# Mutating a nanobody against a Planctomycetota lipoprotein

The surface this nanobody covers has three parts: a loop carrying a phenylalanine among charged residues, strands presenting a tryptophan and several acidic side chains, and a short stretch of helix. It belongs to an ABC-type transport auxiliary lipoprotein component domain-containing protein from Planctomycetota.

Target sequence: MKKLALILAIAVMGATLSGCGKSQQGYSNQFLYPDNVESVYVEMFQNDTFRRGLEYELTDALAKRIEAETPYKIISDRDLADTVISGKIIDWDNDVLAYERQTGRPMEEQAEVVAVVNWKNLKTGQLMISEKRVSDSMTFSEWLNQSFNYASVVAANRLAERIVEQMQTKW

Starting nanobody: EVQLVESGGGLVQPGRSLTLSCAASGFIFRSYYAGWYRQAPGKQRELVAAIYDDDIYYADSVKGRFTISRDNAKNSIYLQMNSLRPEDTALYYCAADDPEIFRTYWGQGTQVTVSS

The two are predicted to dock like this:
């Protein structure tokens, strides 16, 4: 919560500045997160896909994004945290977009990754997010030497961004 | 033409055992991710067990009770289900995934019902 208080003070000061031409929306977005809680424990996501290891990438990416983009502090001990985020990766789907003409080898692909997310206030029992399906997609290419490991890192970061968007206060 | 054919489902009492089988044609299980999913009515489908090369995964809810195996000579995988509980009642699907193209092939499913 100290990050929220600091960011709030900066955003208010930034809103009084004239002549910059910058959007005020970036500073004001930080007020859109619930302020009745201060910390988050990110539980290791479950993974119901054959793609093992994606759960580690997602959990790590999510913790980093929460720390960077929200007022919340990441706590490594669940008993000390105000809230817990948990979830499950339920699907990884891939479509081949292009084949190499002579070999039939896939050369460009699109992956979609899907997770179900929960965010629970541990002090009140409130489900701040309840079984919310989030997804994202990305393309990768053998022409650019983009491997499964690359695709997994990109997918994890995109999905983490979608999850942080769901943590915003609903309008 | 890829096909996965499950068998071995049925109605059993709690505490009993069943063995599910899945035979493949059109590909070789040894070269694929392969495993078993299950879906109970009104619930999301979940991965139960998977095998790839020498690596085996089990869901926490079945560890110690279920065993996946592969018989390369018969191009088949099996799920030995011991100490069955009413919570194991579900439609069980065999699935396989080509590690190079990320395409998942599904069987039609076999029903397992555990009731007293």
């Amino acid at each position: 919560m100290k990050k929220l208080a600091l960011i709030l003070a900066i955003a208010v000061m930034g809103a009084t500045l004239s002549g910059c031409g910058k959007s005020q929306q970036g500073y004001s977005n930080q007020f859109l997160y619930p302020d009745n809680v201060e910390s988050v424990y990110v539980e290791m996501f479950q993974n119901d896909t054959f793609r093992r290891g994606l759960e580690y990438e997602l959990t790590d990416a999510l913790a980093k994004r929460i720390e960077a983009e929200t007022p919340y502090k990441i706590i490594s001990d669940r008993d000390l945290a105000d809230t817990v985020i948990s979830g499950k990766i339920i699907d990884w789907d891939n479509d081949v977009l292009a084949y190499e003409r002579q070999t039939g080898r896939p050369m460009e692909e699109q992956a979609e990754v899907v997770a179900v997310v929960n965010w629970k206030n541990l002090k009140t029992g409130q489900l701040m997010i309840s079984e919310k399906r989030v997804s994202d997609s990305m393309t990768f290419s053998e022409w650019l030497n983009q491997s499964f490991n690359y695709a997994s890192v990109v997918a994890a970061n995109r999905l983490a961004e979608r999850i942080v968007e769901q943590m915003q206060t609903k309008w | 033409e890829v096909q996965l054919v499950e068998s071995g489902g049925g109605l059993v009492q709690p505490g009993r055992s069943l063995t599910l089988s899945c035979a493949a044609s059109g590909f070789i299980f040894r070269s694929y991710y392969a495993g078993w999913y299950r879906q109970a009515p009104g619930k999301q489908r979940e991965l139960v067990a998977a095998i790839y090369d020498d690596d085996i995964y089990y869901a926490d809810s079945v560890k110690g009770r279920f065993t996946i195996s592969r018989d390369n000579a018969k191009n088949s995988i099996y799920l030995q289900m011991n100490s069955l509980r009413p919570e194991d009642t579900a439609l069980y699907y065999c699935a396989a995934d080509d590690p190079e193209i990320f395409r998942t092939y599904w069987g039609q499913g076999t029903q397992v019902t555990v009731s007293s």

Numbering runs sequentially along each chain, without an antibody scheme. Every structure and binding outcome here is computed, not measured.

In the starting model, target loop residue F50 is surrounded by binder Y33 in CDR1, Y37 and L47 in the framework, A50 in CDR2, and A95 and D97 in CDR3. Binder Y37 also hydrogen-bonds to the backbone of target D48, while binder Y57 lies against target R52. Binder F102 reaches the target's strands at W92, N94 and F140 and its helix at F148.

Each candidate is compared with the parent sequence, meaning the best design so far.

## Candidate 1: A34->T/A96->I/P99->L

A34->T/A96->I/P99->L in the binder is predicted to weaken binding. Binder A34 and A96 only graze target F50, and binder P99 grazes target R51 and F148. The candidate cannot be placed reliably on the target. Larger side chains and the loss of a rigid proline may disturb the binder's own shape.

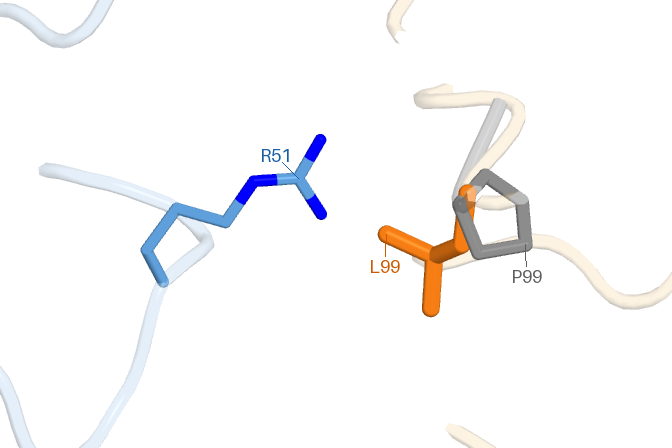
P99->L on the parent's pose near target R51, with the old side chain gray, the new one orange and the target blue. These views use one predicted model apiece and draw its polar contacts as dashes; only those that persist from model to model count as bonds in the text.

## Candidate 2: D97->T/I101->L

For D97->T/I101->L, the prediction is reduced binding. Binder D97 rests against target F50 and forms a salt bridge with target R51, while binder I101 makes only glancing contacts. Threonine cannot supply that charge, but with no dependable pose, the cause stays open.

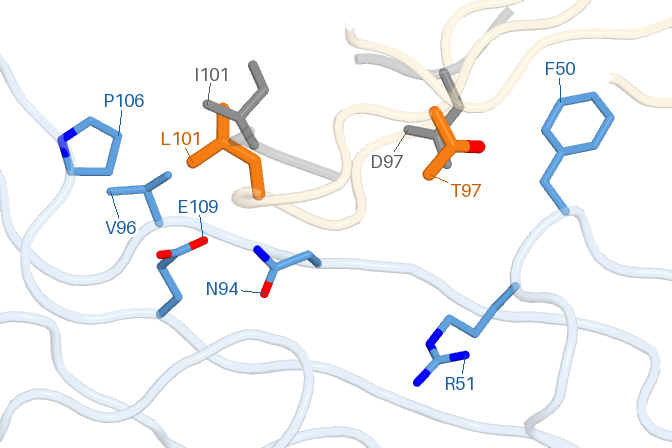
I101->L and D97->T with target F50, R51, N94 and E109.

## Candidate 3: A34->M/A96->L

Given A34->M/A96->L, the binder is expected to bind worse. Both alanines lie at the fringe of target F50, and the model finds no convincing arrangement for their replacements. Hydrophobic side chains generally suit a phenyl ring, but there may be too little room for this pair.

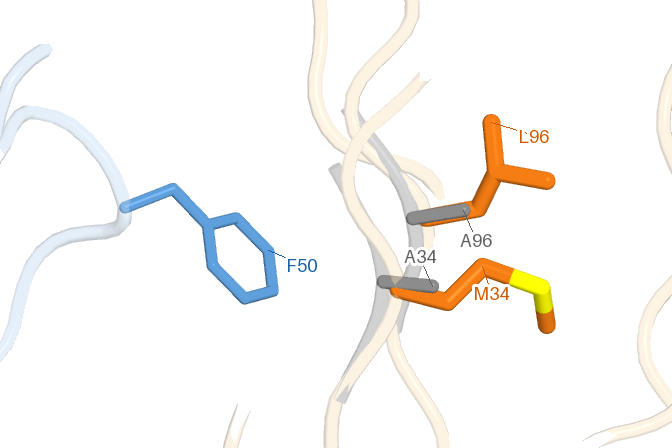
A34->M and A96->L on the parent's pose beside target F50.

## Candidate 4: A34->D/E100->L

As for A34->D/E100->L, the modelled binder holds the target more loosely. Binder A34 brushes target F50, and binder E100 brushes target E109 and F148. The new pose is uncertain. Position 34 usually faces a nanobody's core, where a charge would be costly, though neither mutation is tested alone.

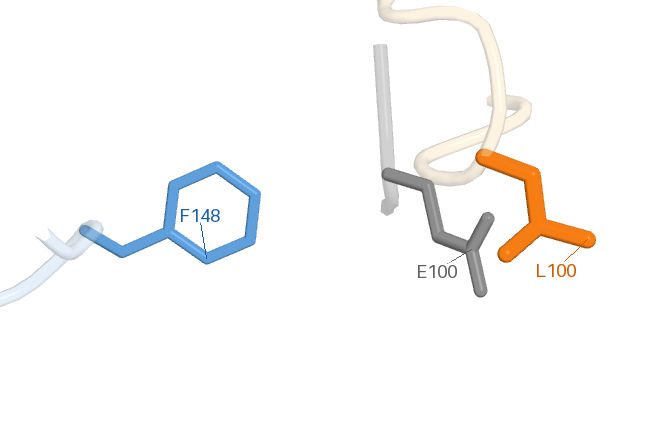
E100->L on the parent's pose near target F148.

## Candidate 5: D97->Q/I101->T

With D97->Q/I101->T, the predicted hold on the target tightens greatly. Binder Q97 stays against target F50, trades the salt bridge to target R51 for a hydrogen bond, and adds another to the backbone of target W92. Glutamine is longer than aspartate and can donate hydrogen bonds as well as accept them, which plausibly lets it link loop and strand.

Where binder I101 only skimmed the surface, the backbone of T101 bonds to target N94. Binder T104 also gains hydrogen bonds to target D93. The mutations share the credit, and this candidate becomes the parent sequence.

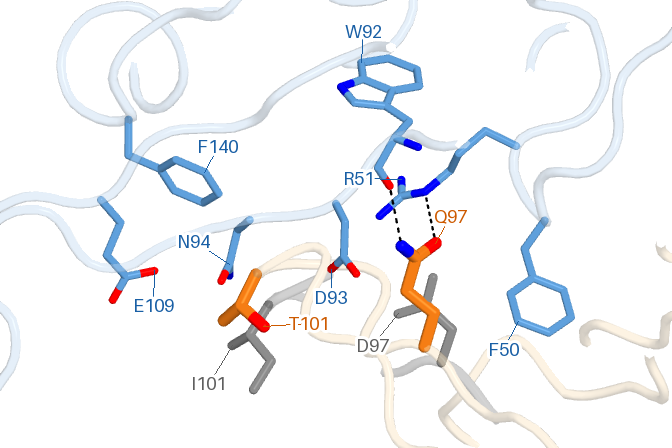
D97->Q and I101->T with target F50, R51, W92, D93 and N94.

## Candidate 6: Y33->L/Y57->Q/Q97->E

Y33->L/Y57->Q/Q97->E sharply weakens predicted binding, leaving no reliable pose. In the parent, binder Y33 covers target F50 and R51, and binder Y57 covers target R52. Both rings go, and glutamate lacks the hydrogen-bond donor that binder Q97 offers the backbone of target W92. Any of these losses could matter.

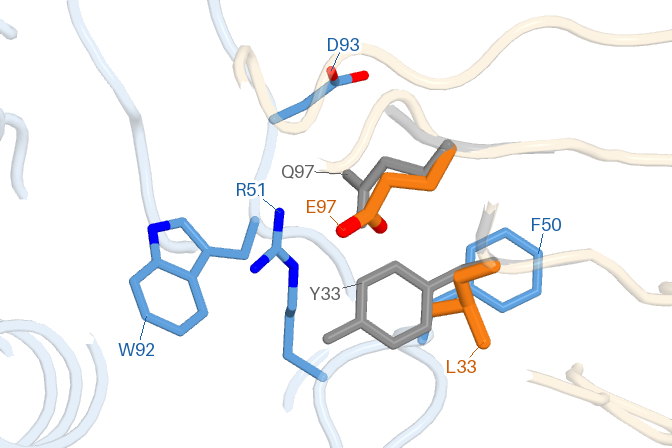
Q97->E and Y33->L on the parent's pose with target F50, R51, W92 and D93.

## Candidate 7: A34->V/E100->D/F102->G

The computed call on A34->V/E100->D/F102->G is enhanced binding. Binder positions 34 and 100 remain marginal contacts. Binder F102 lay against target R51, W92 and N94, whereas glycine hardly meets the surface. However, binder Y33 and Q97 now pack against target W92, and binder L47 against target F50.

Removing the ring may let its neighbours settle around the tryptophan, although the glycine's contribution is not isolated. All three mutations pass into the parent sequence.

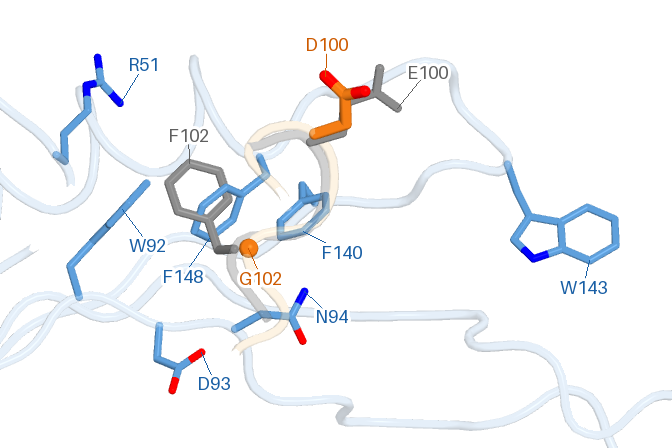
F102->G and E100->D with target R51, W92, N94, F140 and F148.

## Candidate 8: Y33->E/V34->L

If the binder receives Y33->E/V34->L, it is expected to bind much worse. Binder Y33 spanned target F50 and W92; glutamate instead lies along target R51 and bonds to the backbone of target R52. Binder L34 remains peripheral. Binder D100 gains a backbone bond with target F148, but binder Y37 loses its bond to target D48, and binder Q97 lets go of target W92. An aromatic ring at 33 appears to support the surrounding contacts.

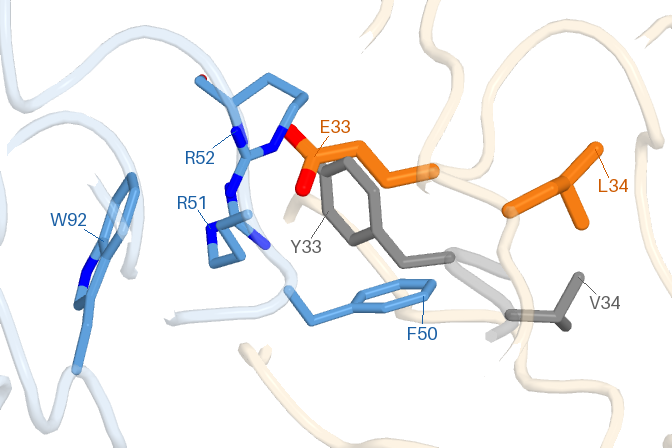
Y33->E and V34->L with target F50, R51, R52 and W92.

## Candidate 9: Q97->D/T101->I/G102->F

Carrying Q97->D/T101->I/G102->F, the binder is predicted to bind far more loosely. Three starting residues return, and no trustworthy pose emerges. The parent's links from binder Q97 to target W92 and from binder T101 to target N94 are probably compromised, while bulk returns at 102.

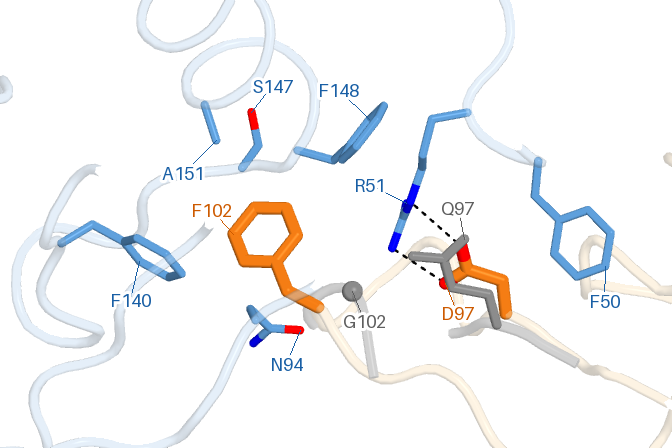
G102->F and Q97->D with target F50, R51, N94, F140 and F148.

## Candidate 10: V34->E/T101->A/G102->Y

With V34->E/T101->A/G102->Y, the modelled hold loosens greatly. Binder E34, like valine, only grazes target F50. Binder Y102 gains packing against target N94, E109 and F148, and the backbone of binder P99 bonds to target R51. Yet binder A101 lacks the bond to target N94, and binder Y33 and Q97 both lose target W92. The new ring's contacts seem a poor exchange for those with the tryptophan.

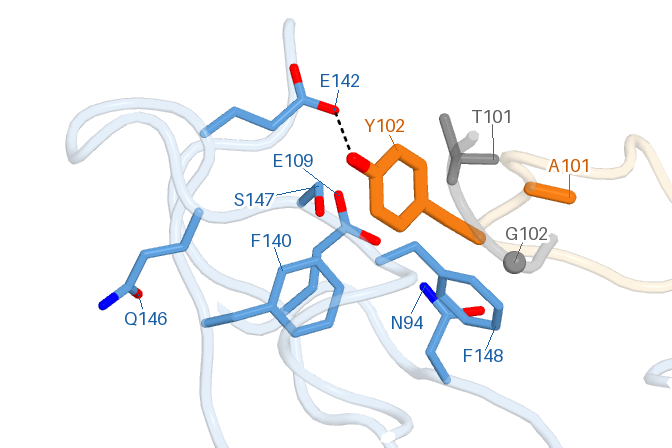
G102->Y and T101->A with target N94, E109, F140 and F148.

## Candidate 11: G35->S/R103->K/T104->P

G35->S/R103->K/T104->P greatly weakens computed binding. In the parent, binder G35 skims target F50, binder R103 forms a salt bridge with target E109, and binder T104 bonds to target D93. The candidate's placement is unresolved. Lysine keeps the charge with less reach, while proline removes hydrogen-bond donors and constrains the backbone, so either could unsettle CDR3.

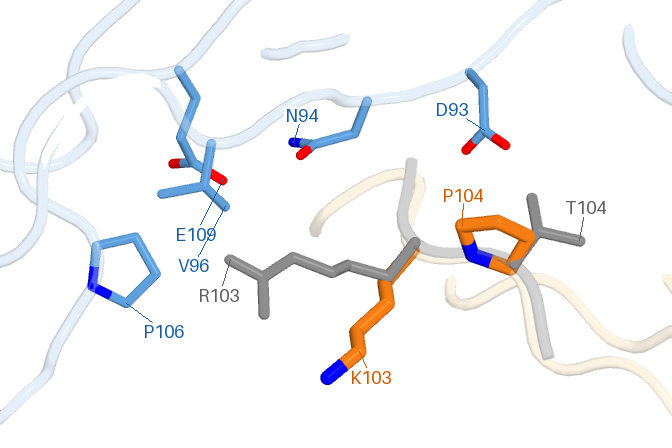
R103->K and T104->P on the parent's pose with target D93, N94 and E109.

## Candidate 12: V34->A/Q97->D/G102->F

For V34->A/Q97->D/G102->F, the prediction is much reduced binding. Binder position 34 stays marginal, binder D97 regains its salt bridge with target R51, and binder F102 meets target R51, N94 and F148. The pose shifts: binder Y33 and Q97 lose target W92, and binder T101 and R103 lose their bonds to target N94 and E109. Threonine at 101 is apparently not enough to secure the strands.

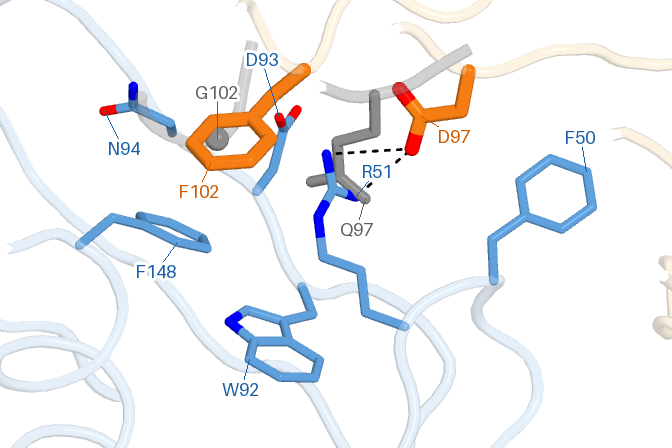
G102->F and Q97->D with target F50, R51, W92, N94 and F148.

## Candidate 13: Y33->L/Y57->D

Given Y33->L/Y57->D, the binder is expected to bind far worse. The tyrosines that covered target F50, W92 and R52 are gone, and no credible pose remains, even though aspartate could in principle pair with arginine. Binder Q97 is retained this time, which suggests that at least one ring matters in its own right.

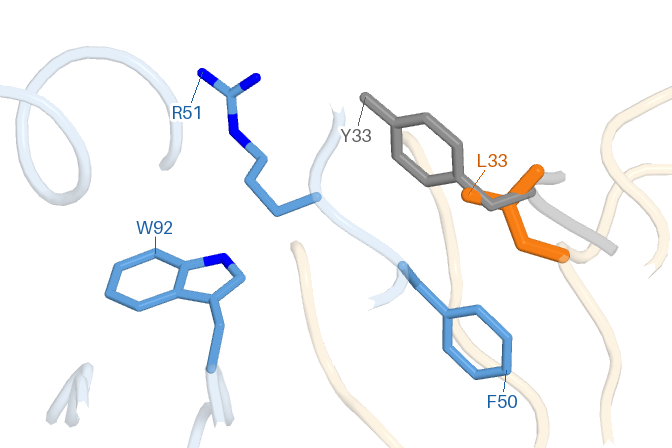
Y33->L with target F50, R51 and W92.

## Candidate 14: V34->F/Y57->W/R103->H

As for V34->F/Y57->W/R103->H, predicted binding is much looser. Binder F34 still only brushes target F50. Binder W57 keeps target R52 and adds target D48 and a bond to the backbone of target N47, but binder H103, shorter and mostly uncharged, loses target E109.

The binder shifts, its Y33 bonding to target R51 and N149. Binder Y37 and L47 lose contacts with target D48, and binder A50 leaves target F50. The gains apparently cannot repay the lost salt bridge and disturbed loop contacts.

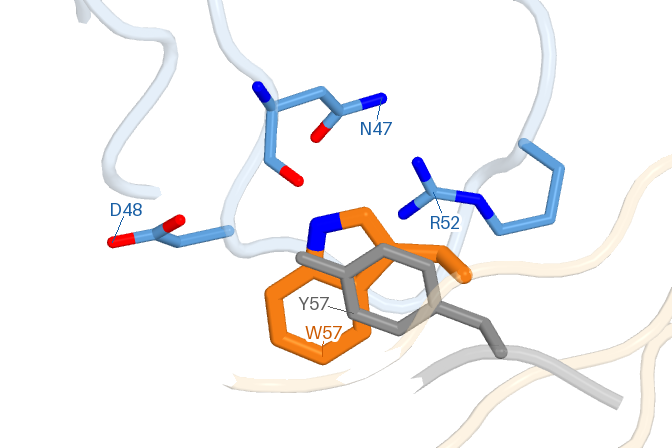
Y57->W with target N47, D48 and R52.

## Candidate 15: D98->N/D100->E/T104->K

With D98->N/D100->E/T104->K, the predicted hold tightens. Binder position 104 exchanges a hydrogen bond to target D93 for a salt bridge with target D91 and a bond to the backbone of target W92. A long, positive side chain plausibly suits this acidic strand.

Binder position 98 has no stable contact before or after, and 100 still grazes target F148. Either could nonetheless shape CDR3, where the backbone of binder P99 gains a bond to target N149. All three mutations join the parent sequence.

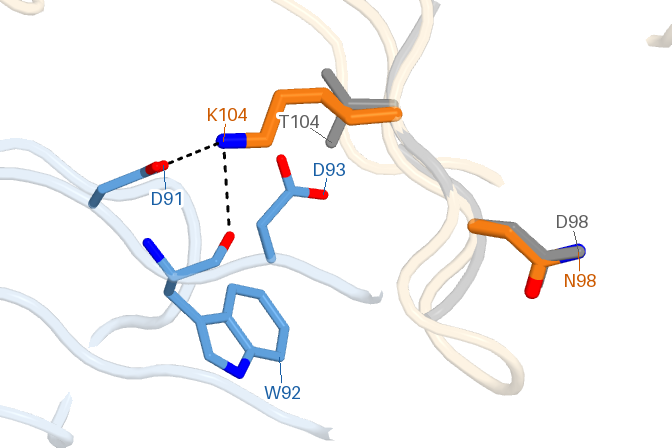
T104->K and D98->N with target D91, W92 and D93.

## Candidate 16: T101->V/G102->V/K104->L

T101->V/G102->V/K104->L is predicted to weaken binding severely, and the model cannot settle on a pose. Leucine cannot reproduce the bonds from binder K104 to target D91 and W92. The valines may also distort the backbone through which binder T101 bonds to target N94.

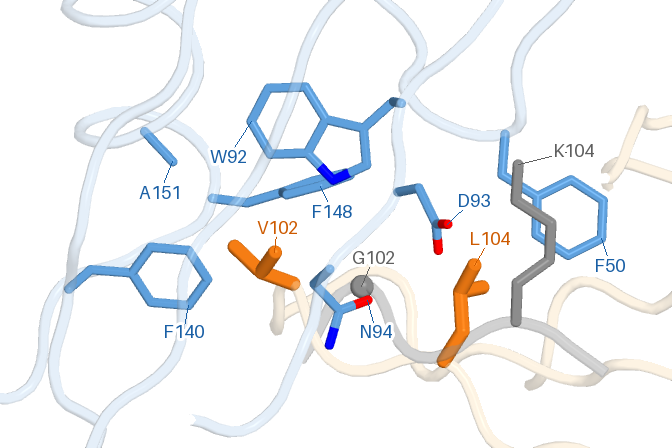
G102->V and K104->L with target F50, W92, D93, N94 and F148.

## Candidate 17: A95->F/G102->Y

The computed call on A95->F/G102->Y is greatly reduced binding. Binder A95 already sits against target F50, while binder G102 lightly touches target D93, N94 and F148. Two large rings may crowd these sites, although there is no reliable pose to show it.

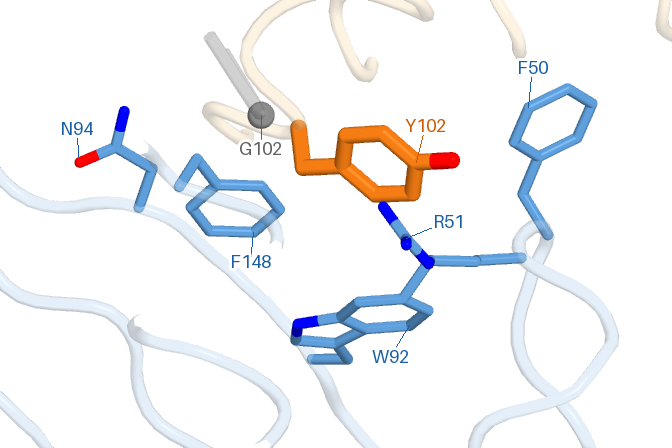
G102->Y with target F50, R51, W92, N94 and F148.

## The resulting design

Candidate 15 is the best overall, with a confidently modelled interface and far better predicted binding than the start. Its net mutations are A34->V/D97->Q/D98->N/I101->T/F102->G/T104->K, position 100 having returned to glutamate.

Final sequence: EVQLVESGGGLVQPGRSLTLSCAASGFIFRSYYVGWYRQAPGKQRELVAAIYDDDIYYADSVKGRFTISRDNAKNSIYLQMNSLRPEDTALYYCAAQNPETGRKYWGQGTQVTVSS

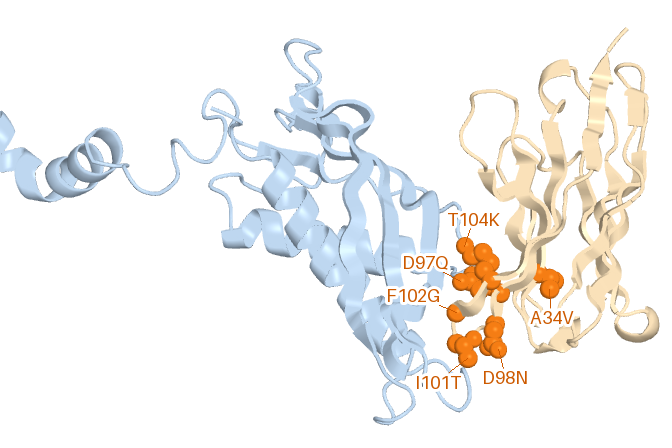
The whole final complex, target pale blue and binder pale orange, with side chains that differ from the start as orange spheres.

## What this target wants from a binder

The predictions favor a binder that encloses target F50 while also engaging target W92. Binder Y33, Y37, L47, A50, A95 and Q97 surround the phenylalanine, and the ring of Y33 and the long, neutral side chain of Q97 reach the tryptophan too. At the flanks, binder Y57 covers target R52 and binder Q44 meets target I90.

Along the strands, they favor a polar CDR3 with positive charges facing the target's acids. Binder T101 offers its backbone to target N94, binder G102 leaves room, and binder R103 and K104 pair with target E109 and D91 respectively.

They disfavor replacing the binder's tyrosines at 33 and 57, an acid at 97, bulk at 95, 96 or 102, and proline or leucine at 104. Extra contacts do not appear to help when they cost those with target W92 or the target's F50 loop. Because every candidate combines mutations, each of these single-position preferences remains an inference.